# Substitutions in a minibinder against DNA polymerase III subunit chi

The target is the chi subunit of bacterial DNA polymerase III.

Target sequence: MAEVDFYVLEGDPPPDPQQFVCRLLDTVHRRGGEVHVHVADEAAAHALDARLWSFSAGSFVPHRLVGMPGRAPVWIGWQPPAQPGEVLLNLADEVPHFFSGFRRVLELVPADPPGRDRARARYRFYRERGYPLRQHTFGGGA

Starting binder sequence: MSRAERIKQRYVEEVRGKPEISPELKKIFKNAAGAIVQSKDPEAVVEKFKKDYGDYPNSELVVRILKKLVKDLQ

The predicted pose of the binder on its target:
Amino acid sequence: MAEVDFYVLEGDPPPDPQQFVCRLLDTVHRRGGEVHVHVADEAAAHALDARLWSFSAGSFVPHRLVGMPGRAPVWIGWQPPAQPGEVLLNLADEVPHFFSGFRRVLELVPADPPGRDRARARYRFYRERGYPLRQHTFGGGA
Amino acid sequence: MSRAERIKQRYVEEVRGKPEISPELKKIFKNAAGAIVQSKDPEAVVEKFKKDYGDYPNSELVVRILKKLVKDLQ
């Protein structure tokens, strides 16, 4: 059964979501983890790709967009992956139907009210189905 | 500009000037070179590049340049 971790962004100002995602991916990658990142669409995938190359001068996070040949520790896609995996990072608005093919699901709760409402719906989805849930709160500066 | 940044910039310019290296691989090199300058274990960055981008055309040339950068920073 997949384990679900919610990363709650808060504070004044709250952390920038894309910067936080890049640092989270860097952390998981340095710990030897492999991640599939699910985004809403192709434009979102290209935006994250660009940010990963520029978010920190001292970071090197190898990654590829789904459809590229070869292998990568981090894949970014907007469609169901061909294979189940270890870690899914969900950056789409809804819980993807393929989430249960992953041992761990990482969820993001942004600080804006519409984003929080959507995240509450995703949290409720997992809770109502009995998935193990953990919550981590991050605040303060950028 | 620090000595390390000047050395890095020299290699960034060398790679930029090689038409046989794809634009994608030039971007990846620039990121890896930046990480090497900041790293306490720059050889690990080189090994990560080899593992994850070794299938790119002319990646062996880029690995050699990354190794020269590491040596020059020592």

All structures and outcomes described here come from computational predictions assessed at the interface, not from measurements.

## G34S

G34S, in helix 2 of the binder, ranks far below the starting design. Gly34 only grazes target Ala57, and with serine the binder can no longer be placed reliably. So faint an original contact does not explain the loss. The starting sequence remains the working design.

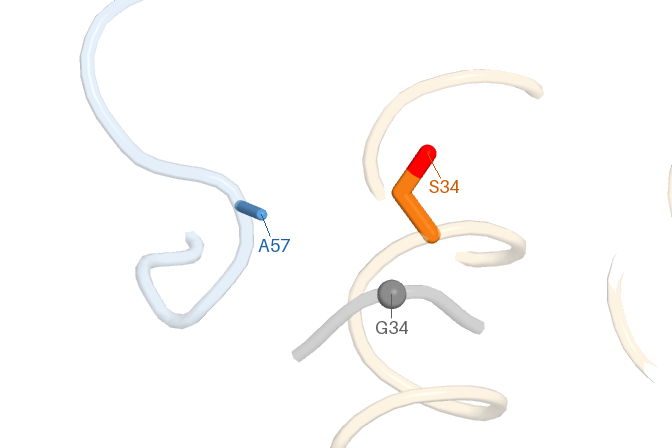
G34S beside target Ala57, with the old side chain in gray, the new one in orange and target residues in blue. The close-ups each come from a single predicted structure, whose polar contacts are dashed; the text follows the consensus of the predictions, so the two can differ.

## K27D/A32L

The helix 2 pair K27D/A32L is predicted to be strongly deleterious and is dropped. Binder Lys27 rests against target Trp53, and Ala32 against target Phe60, whereas the variant has no dependable binding mode. Leucine may be too large for the space beside Phe60, but the charge reversal at position 27 could also contribute.

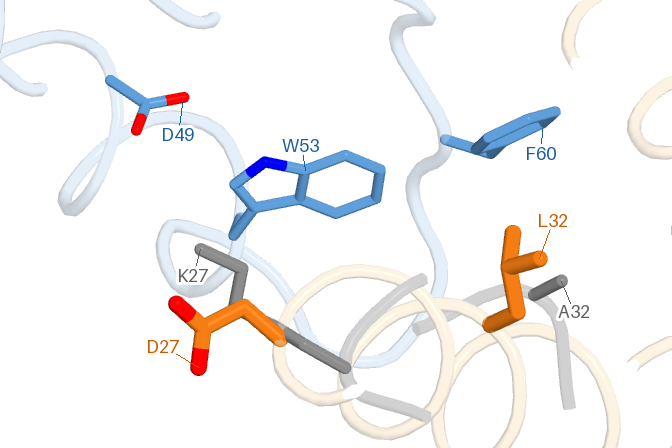
K27D/A32L with target Asp49, Trp53 and Phe60.

## D55E

D55E comes out far behind in the prediction and is not kept. Asp55, in a binder loop, forms a salt bridge with target Arg64. Glutamate preserves the charge and adds only a methylene group, yet the binder's placement becomes uncertain, suggesting that side-chain length or local loop geometry matters here.

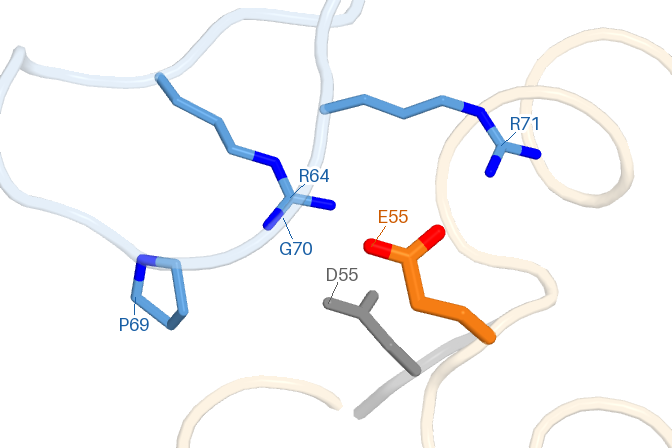
D55E near target Arg64, Pro69, Gly70 and Arg71.

## N31S/Y56R

Combining N31S with Y56R ranks much lower, leaving the working design unchanged. Binder Asn31 lies against target Trp53 and hydrogen-bonds to the backbone of Trp53 and Ser59, while the binder's loop residue Tyr56 only brushes target Arg64 and Met68. The variant yields no well-defined complex. Serine may be too short for those bonds, and the new arginine may be repelled by Arg64.

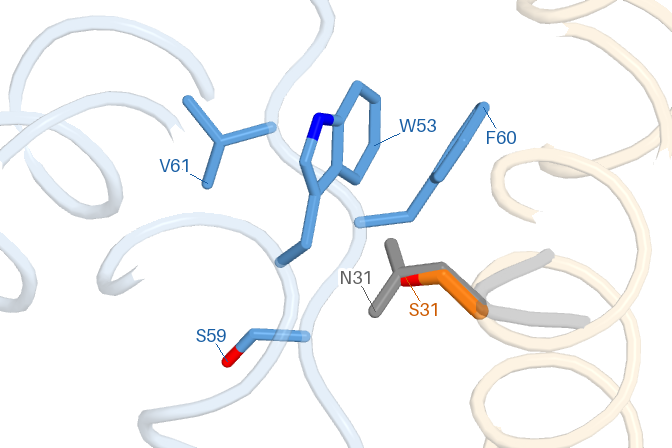
N31S overlaid on the working design's pose, with target Trp53, Ser59, Phe60 and Val61.

## K51N/D55N

K51N/D55N is predicted to be very harmful and is discarded. Lys51, in binder helix 3, has only marginal contact with target Arg71, while Asp55 pairs with target Arg64. A neutral asparagine cannot form that salt bridge, which may contribute to the variant's uncertain docking, although the two substitutions are not separated.

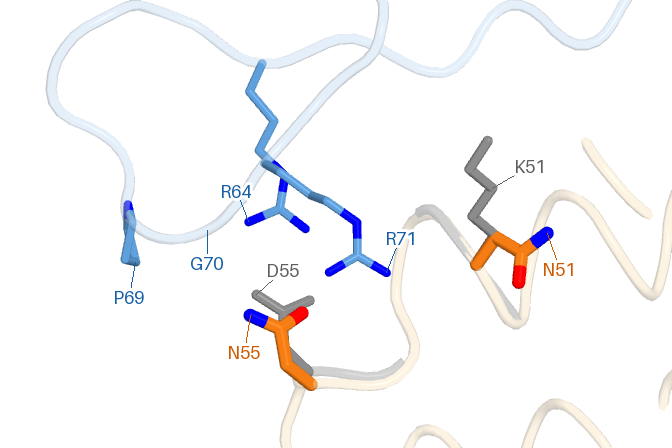
K51N/D55N overlaid on the working design's pose, with target Arg64, Pro69, Gly70 and Arg71.

## K48P/Y53I

The helix 3 variant K48P/Y53I falls far behind and is set aside. Binder Lys48 hydrogen-bonds to target His29 and leans on Phe60. Binder Tyr53 nestles among target Trp53, Phe60 and Pro62 and bonds to the His63 backbone. The variant has no reliable orientation, and either change could be responsible: proline tends to disrupt helices, and isoleucine lacks tyrosine's ring and hydroxyl.

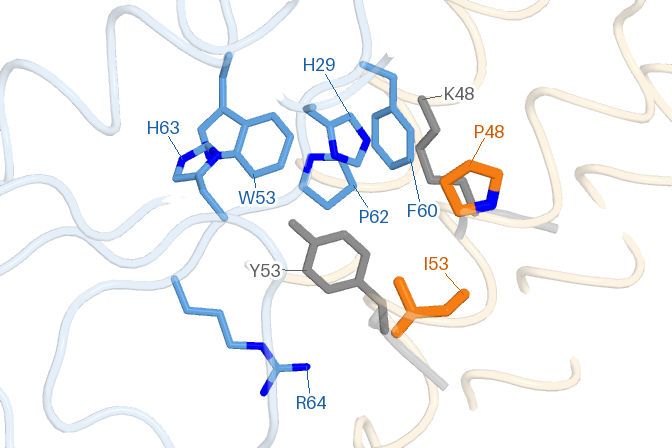
K48P/Y53I overlaid on the working design's pose, with target His29, Trp53, Phe60, Pro62 and His63.

## Q38N

Q38N is predicted to be neutral. At this helix 2 position, glutamine and the shorter asparagine both lie against the target loop at Ala57 and Gly58, so the exact reach of the amide appears unimportant. The working design keeps Gln38.

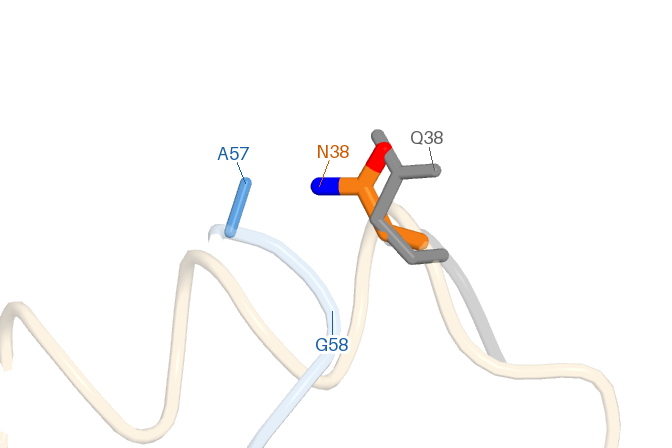
Q38N beside target Ala57 and Gly58.

## Q38K/V63T

Q38K/V63T ranks higher and becomes the working design. Binder Lys38 keeps the contact with target Ala57 but gives up Gly58, and position 63, in helix 4, makes no consistent target contact as either residue.

Elsewhere, binder Lys27 trades its contact with target Trp53 for a salt bridge with target Asp49, binder Ala35 meets Gly58, and binder Asn31 loses its bond to the Trp53 backbone. The gain may reflect this adjustment along helix 2, but it cannot be assigned to either substitution alone.

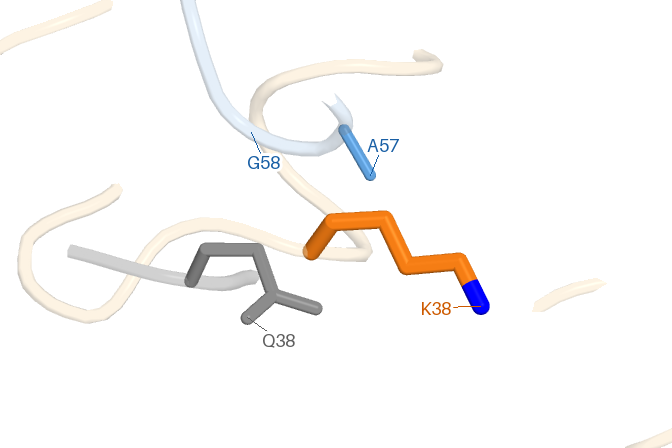
Q38K beside target Ala57 and Gly58.

## A32V

On its own, A32V is predicted to be strongly deleterious, and alanine stays. The methyl group of binder Ala32 sits against target Phe60, and with valine no trustworthy complex emerges. As with the earlier leucine variant, the likely inference is that the ring leaves little room for a larger side chain.

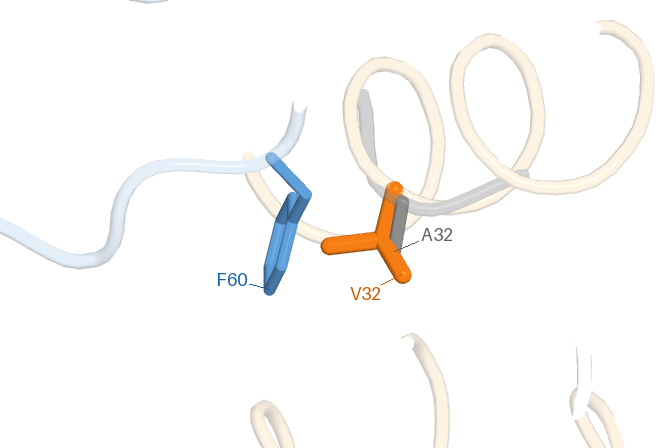
A32V overlaid on the working design's pose, with target Phe60.

## K48M/F49Y

K48M/F49Y ranks lower and is not carried forward. In the working design, Lys48 hydrogen-bonds to the backbone of target Phe60 and touches Phe60 and Pro62. Met48 contacts target His29 and Phe60 without that bond, while binder position 49 meets Phe60 as either aromatic residue.

Binder Lys27 also returns from target Asp49 to Trp53, and binder Ala35 leaves Gly58. Binder Asn31 regains its bond to Trp53 and reaches Phe60, which apparently does not offset the polar contacts lost at positions 27 and 48.

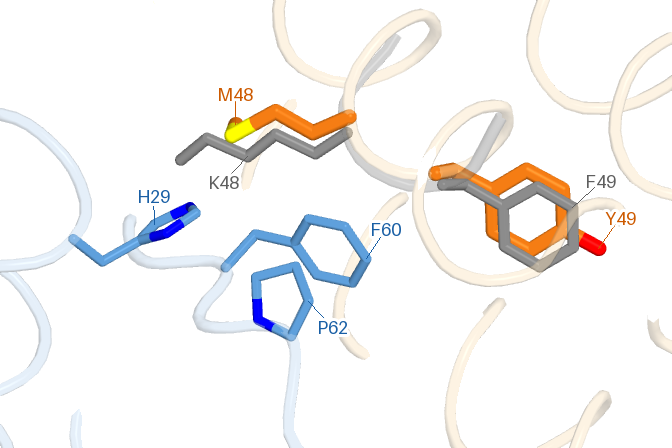
K48M/F49Y with target His29, Phe60 and Pro62.

## K38I

With K38I, the binder comes out far behind, so lysine is retained. Lys38 lies against target Ala57, whereas the isoleucine variant cannot be docked with confidence. Glutamine, asparagine and lysine are all accommodated here, which suggests that a polar side chain suits the site better than a branched hydrophobic one.

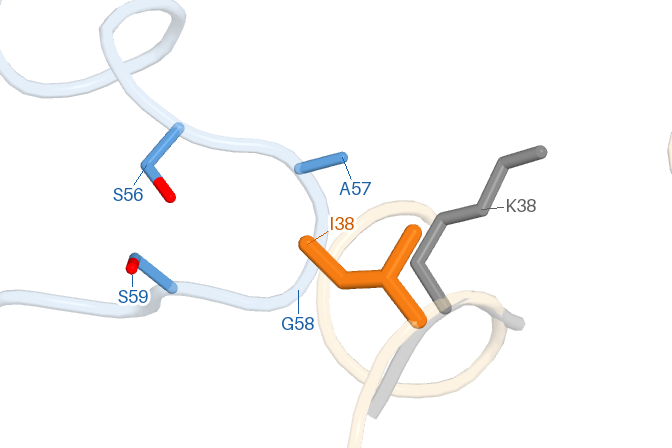
K38I overlaid on the working design's pose, with target Ser56, Ala57, Gly58 and Ser59.

## K18L/G34S

K18L/G34S is predicted to be beneficial, and both substitutions enter the working design. Neither binder position 18, in a loop, nor position 34 holds a persistent target contact before or after. Binder Ser39 gains contact with target Gly58, while binder Ile28 and Phe49 lose theirs with target Trp53 and Phe60, respectively.

These shifts do not explain the gain. Because G34S alone ranks far lower in the starting sequence, its effect appears to depend on Leu18, on Q38K/V63T, or on both.

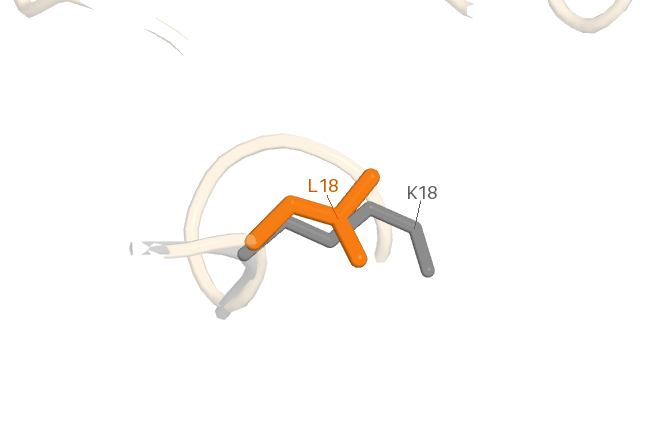
K18L, with no target residue near enough to be drawn.

## N31V/K51L

N31V/K51L ranks far lower and is rejected. At this stage binder Asn31 rests on target Trp53 and Lys51 only skims target Arg71, and the variant's position on the target is unresolved. Valine favors helices only weakly and has no polar group to offer the nearby target backbone, but an effect of Leu51 cannot be excluded.

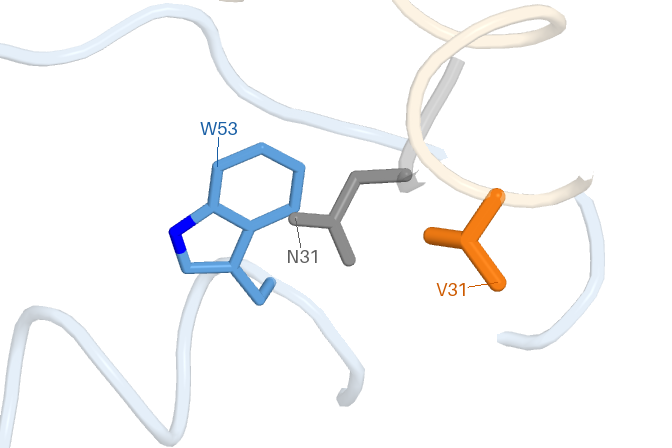
N31V beside target Trp53.

## D52Y

D52Y, in helix 3, comes out ahead in the prediction and joins the working design. Binder Asp52 touches target Pro62 and Pro73 and bonds through its backbone to target Arg64. Tyr52 keeps these interactions and extends to target Arg71 and Ala72, probably because a broad ring covers this proline-rich surface better than a short carboxylate.

Along helix 2, Lys27 and Ile28 return to target Trp53, and Ile28 also meets Phe60. The salt bridge to target Asp49 is lost, as are the contacts of binder Ala35 and Ser39 with target Gly58.

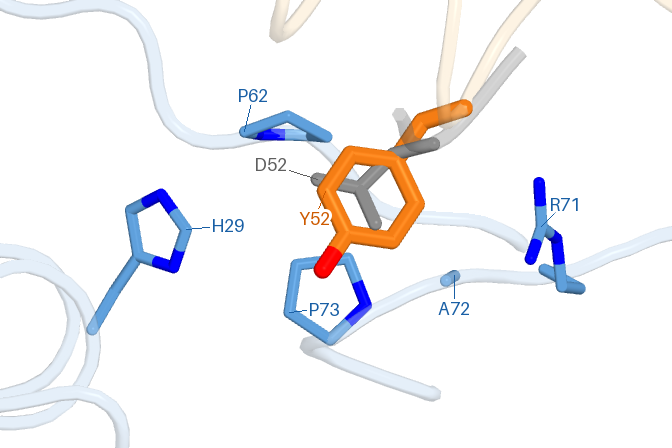
D52Y with target His29, Pro62, Arg71, Ala72 and Pro73.

## Y53D

Y53D is predicted to be severely harmful, and tyrosine stays. Binder Tyr53 contacts target Trp53, Phe60 and Pro62 and hydrogen-bonds to the His63 backbone, while the aspartate variant lacks a credible binding mode. The substitution presumably removes the ring's packing and puts a charge in a largely nonpolar site.

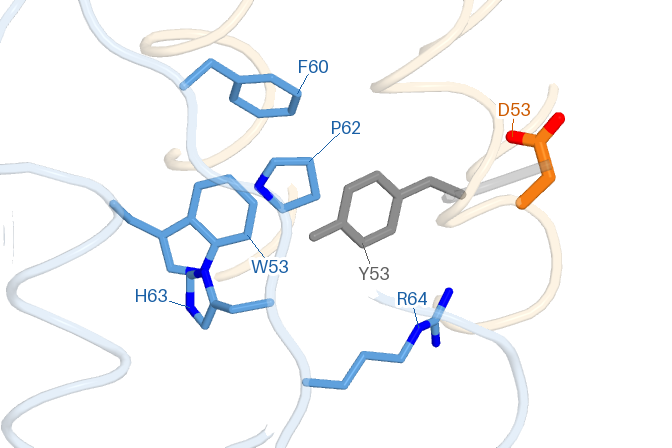
Y53D with target Trp53, Phe60, Pro62, His63 and Arg64.

## N31R/D55I

N31R/D55I ranks below the working design and is not adopted. Binder Asn31 now bonds to the target backbone at Trp53 and Ser59 and touches Trp53 and Phe60. Arg31 bonds to the backbone at Trp53, Ser56 and Ala57 and adds packing with Ala57.

Binder Ile55 contacts target Pro69 in place of the salt bridge with Arg64, and the backbone bond between binder Ala35 and target Ala57 disappears. These losses may outweigh whatever the arginine adds.

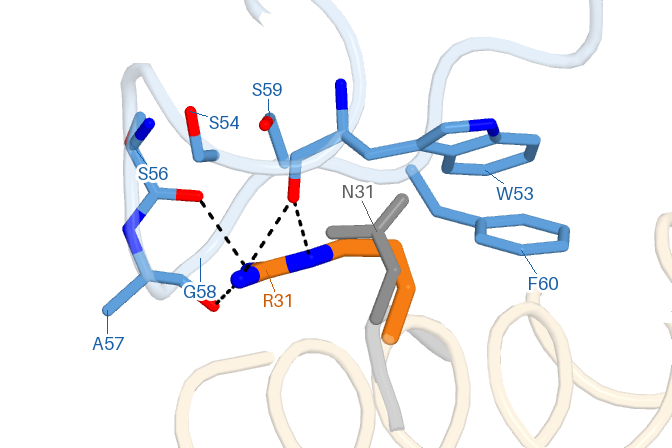
N31R with target Trp53, Ser54 and the loop from Ser56 to Phe60.

## N31E/A35N

The prediction puts N31E/A35N far behind, and neither substitution is kept. Binder Glu31 still touches target Trp53 but loses Phe60 and the backbone bonds, plausibly because a carboxylate cannot donate hydrogen bonds as an amide does.

Binder Asn35 replaces alanine's main-chain bond to target Ala57 with side-chain bonds to the Ala57 and Ser59 backbone, and it reaches Phe60. However, binder Lys27, Ile28 and Lys38 lose contact with target Trp53, Phe60 and Gly58, respectively, suggesting a poorer fit along helix 2.

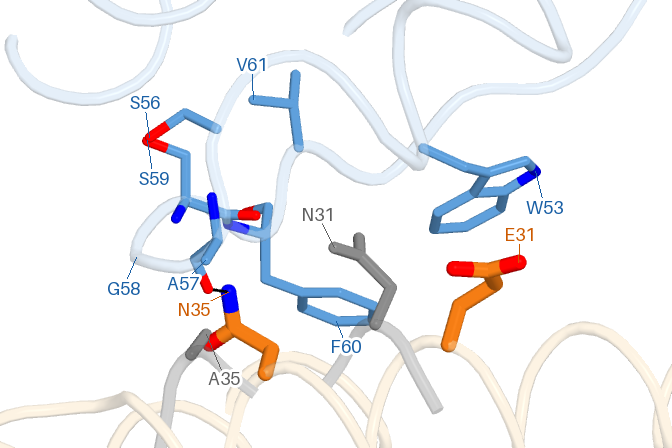
N31E/A35N with target Trp53 and the loop from Ser56 to Val61.

## E24F/Y53V

E24F/Y53V is predicted to be highly deleterious and is discarded. Glu24, in binder helix 2, hardly reaches target Met68, whereas binder Tyr53 engages target Trp53, Phe60, Pro62 and His63. The variant cannot be placed reliably. Loss of the tyrosine is the likelier cause, given the result for Y53D alone, though Phe24 may contribute.

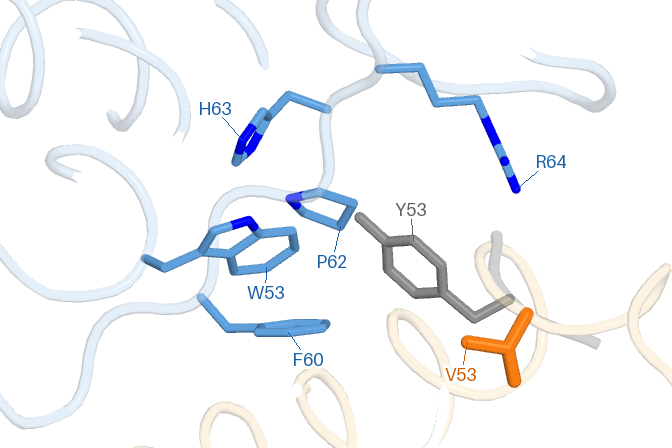
Y53V with target Trp53, Phe60, Pro62, His63 and Arg64.

## Final design: K18L/G34S/Q38K/D52Y/V63T

The best design is the one reached with D52Y, and it ranks far above the start. In its confidently predicted interface, binder Ser34, Phe49 and Lys51 also contact target Ala57, Phe60 and Arg71, respectively.

Final binder sequence: MSRAERIKQRYVEEVRGLPEISPELKKIFKNAASAIVKSKDPEAVVEKFKKYYGDYPNSELVTRILKKLVKDLQ

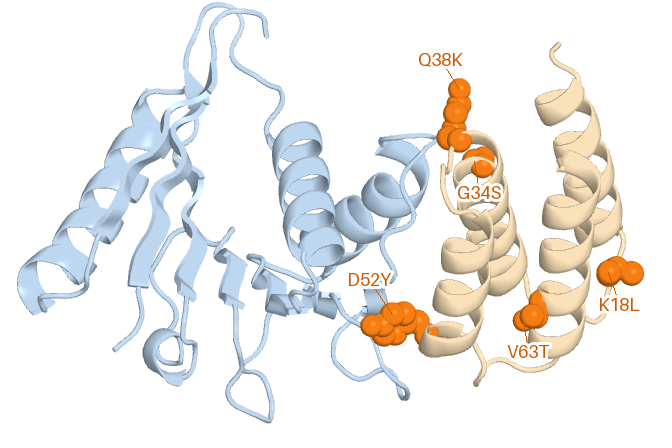
The final complex, with the target in pale blue, the binder in pale orange and the side chains that differ from the start as orange spheres.

## What the predictions favor

The predictions favor a binder whose helices 2 and 3 cover the nonpolar patch formed by target Trp53, Phe60 and Pro62. Binder Ile28, Ala32, Val45 and Phe49 surround Phe60, with position 32 best kept small. Tyrosine is preferred at binder position 53, where it combines ring packing with a hydrogen bond to the target backbone. It is also preferred at position 52, where it extends over target Arg71 to Pro73 and gives the only gain traced to a single substitution.

Around this patch, the favored binder residues are polar: Asn31 for the target backbone at Trp53 and Ser59, Lys48 for target His29 and the Phe60 backbone, Asp55 for target Arg64, and lysine or an amide at position 38. The evidence for positions 31 and 48 comes only from paired substitutions, and the effect of Ser34 depends on the surrounding sequence.

The predictions argue against added bulk at binder position 32, isoleucine at 38 and loss of the tyrosine at 53. Every variant that replaces Asn31, Lys48 or Asp55 also ranks lower, even when the change is as conservative as aspartate to glutamate.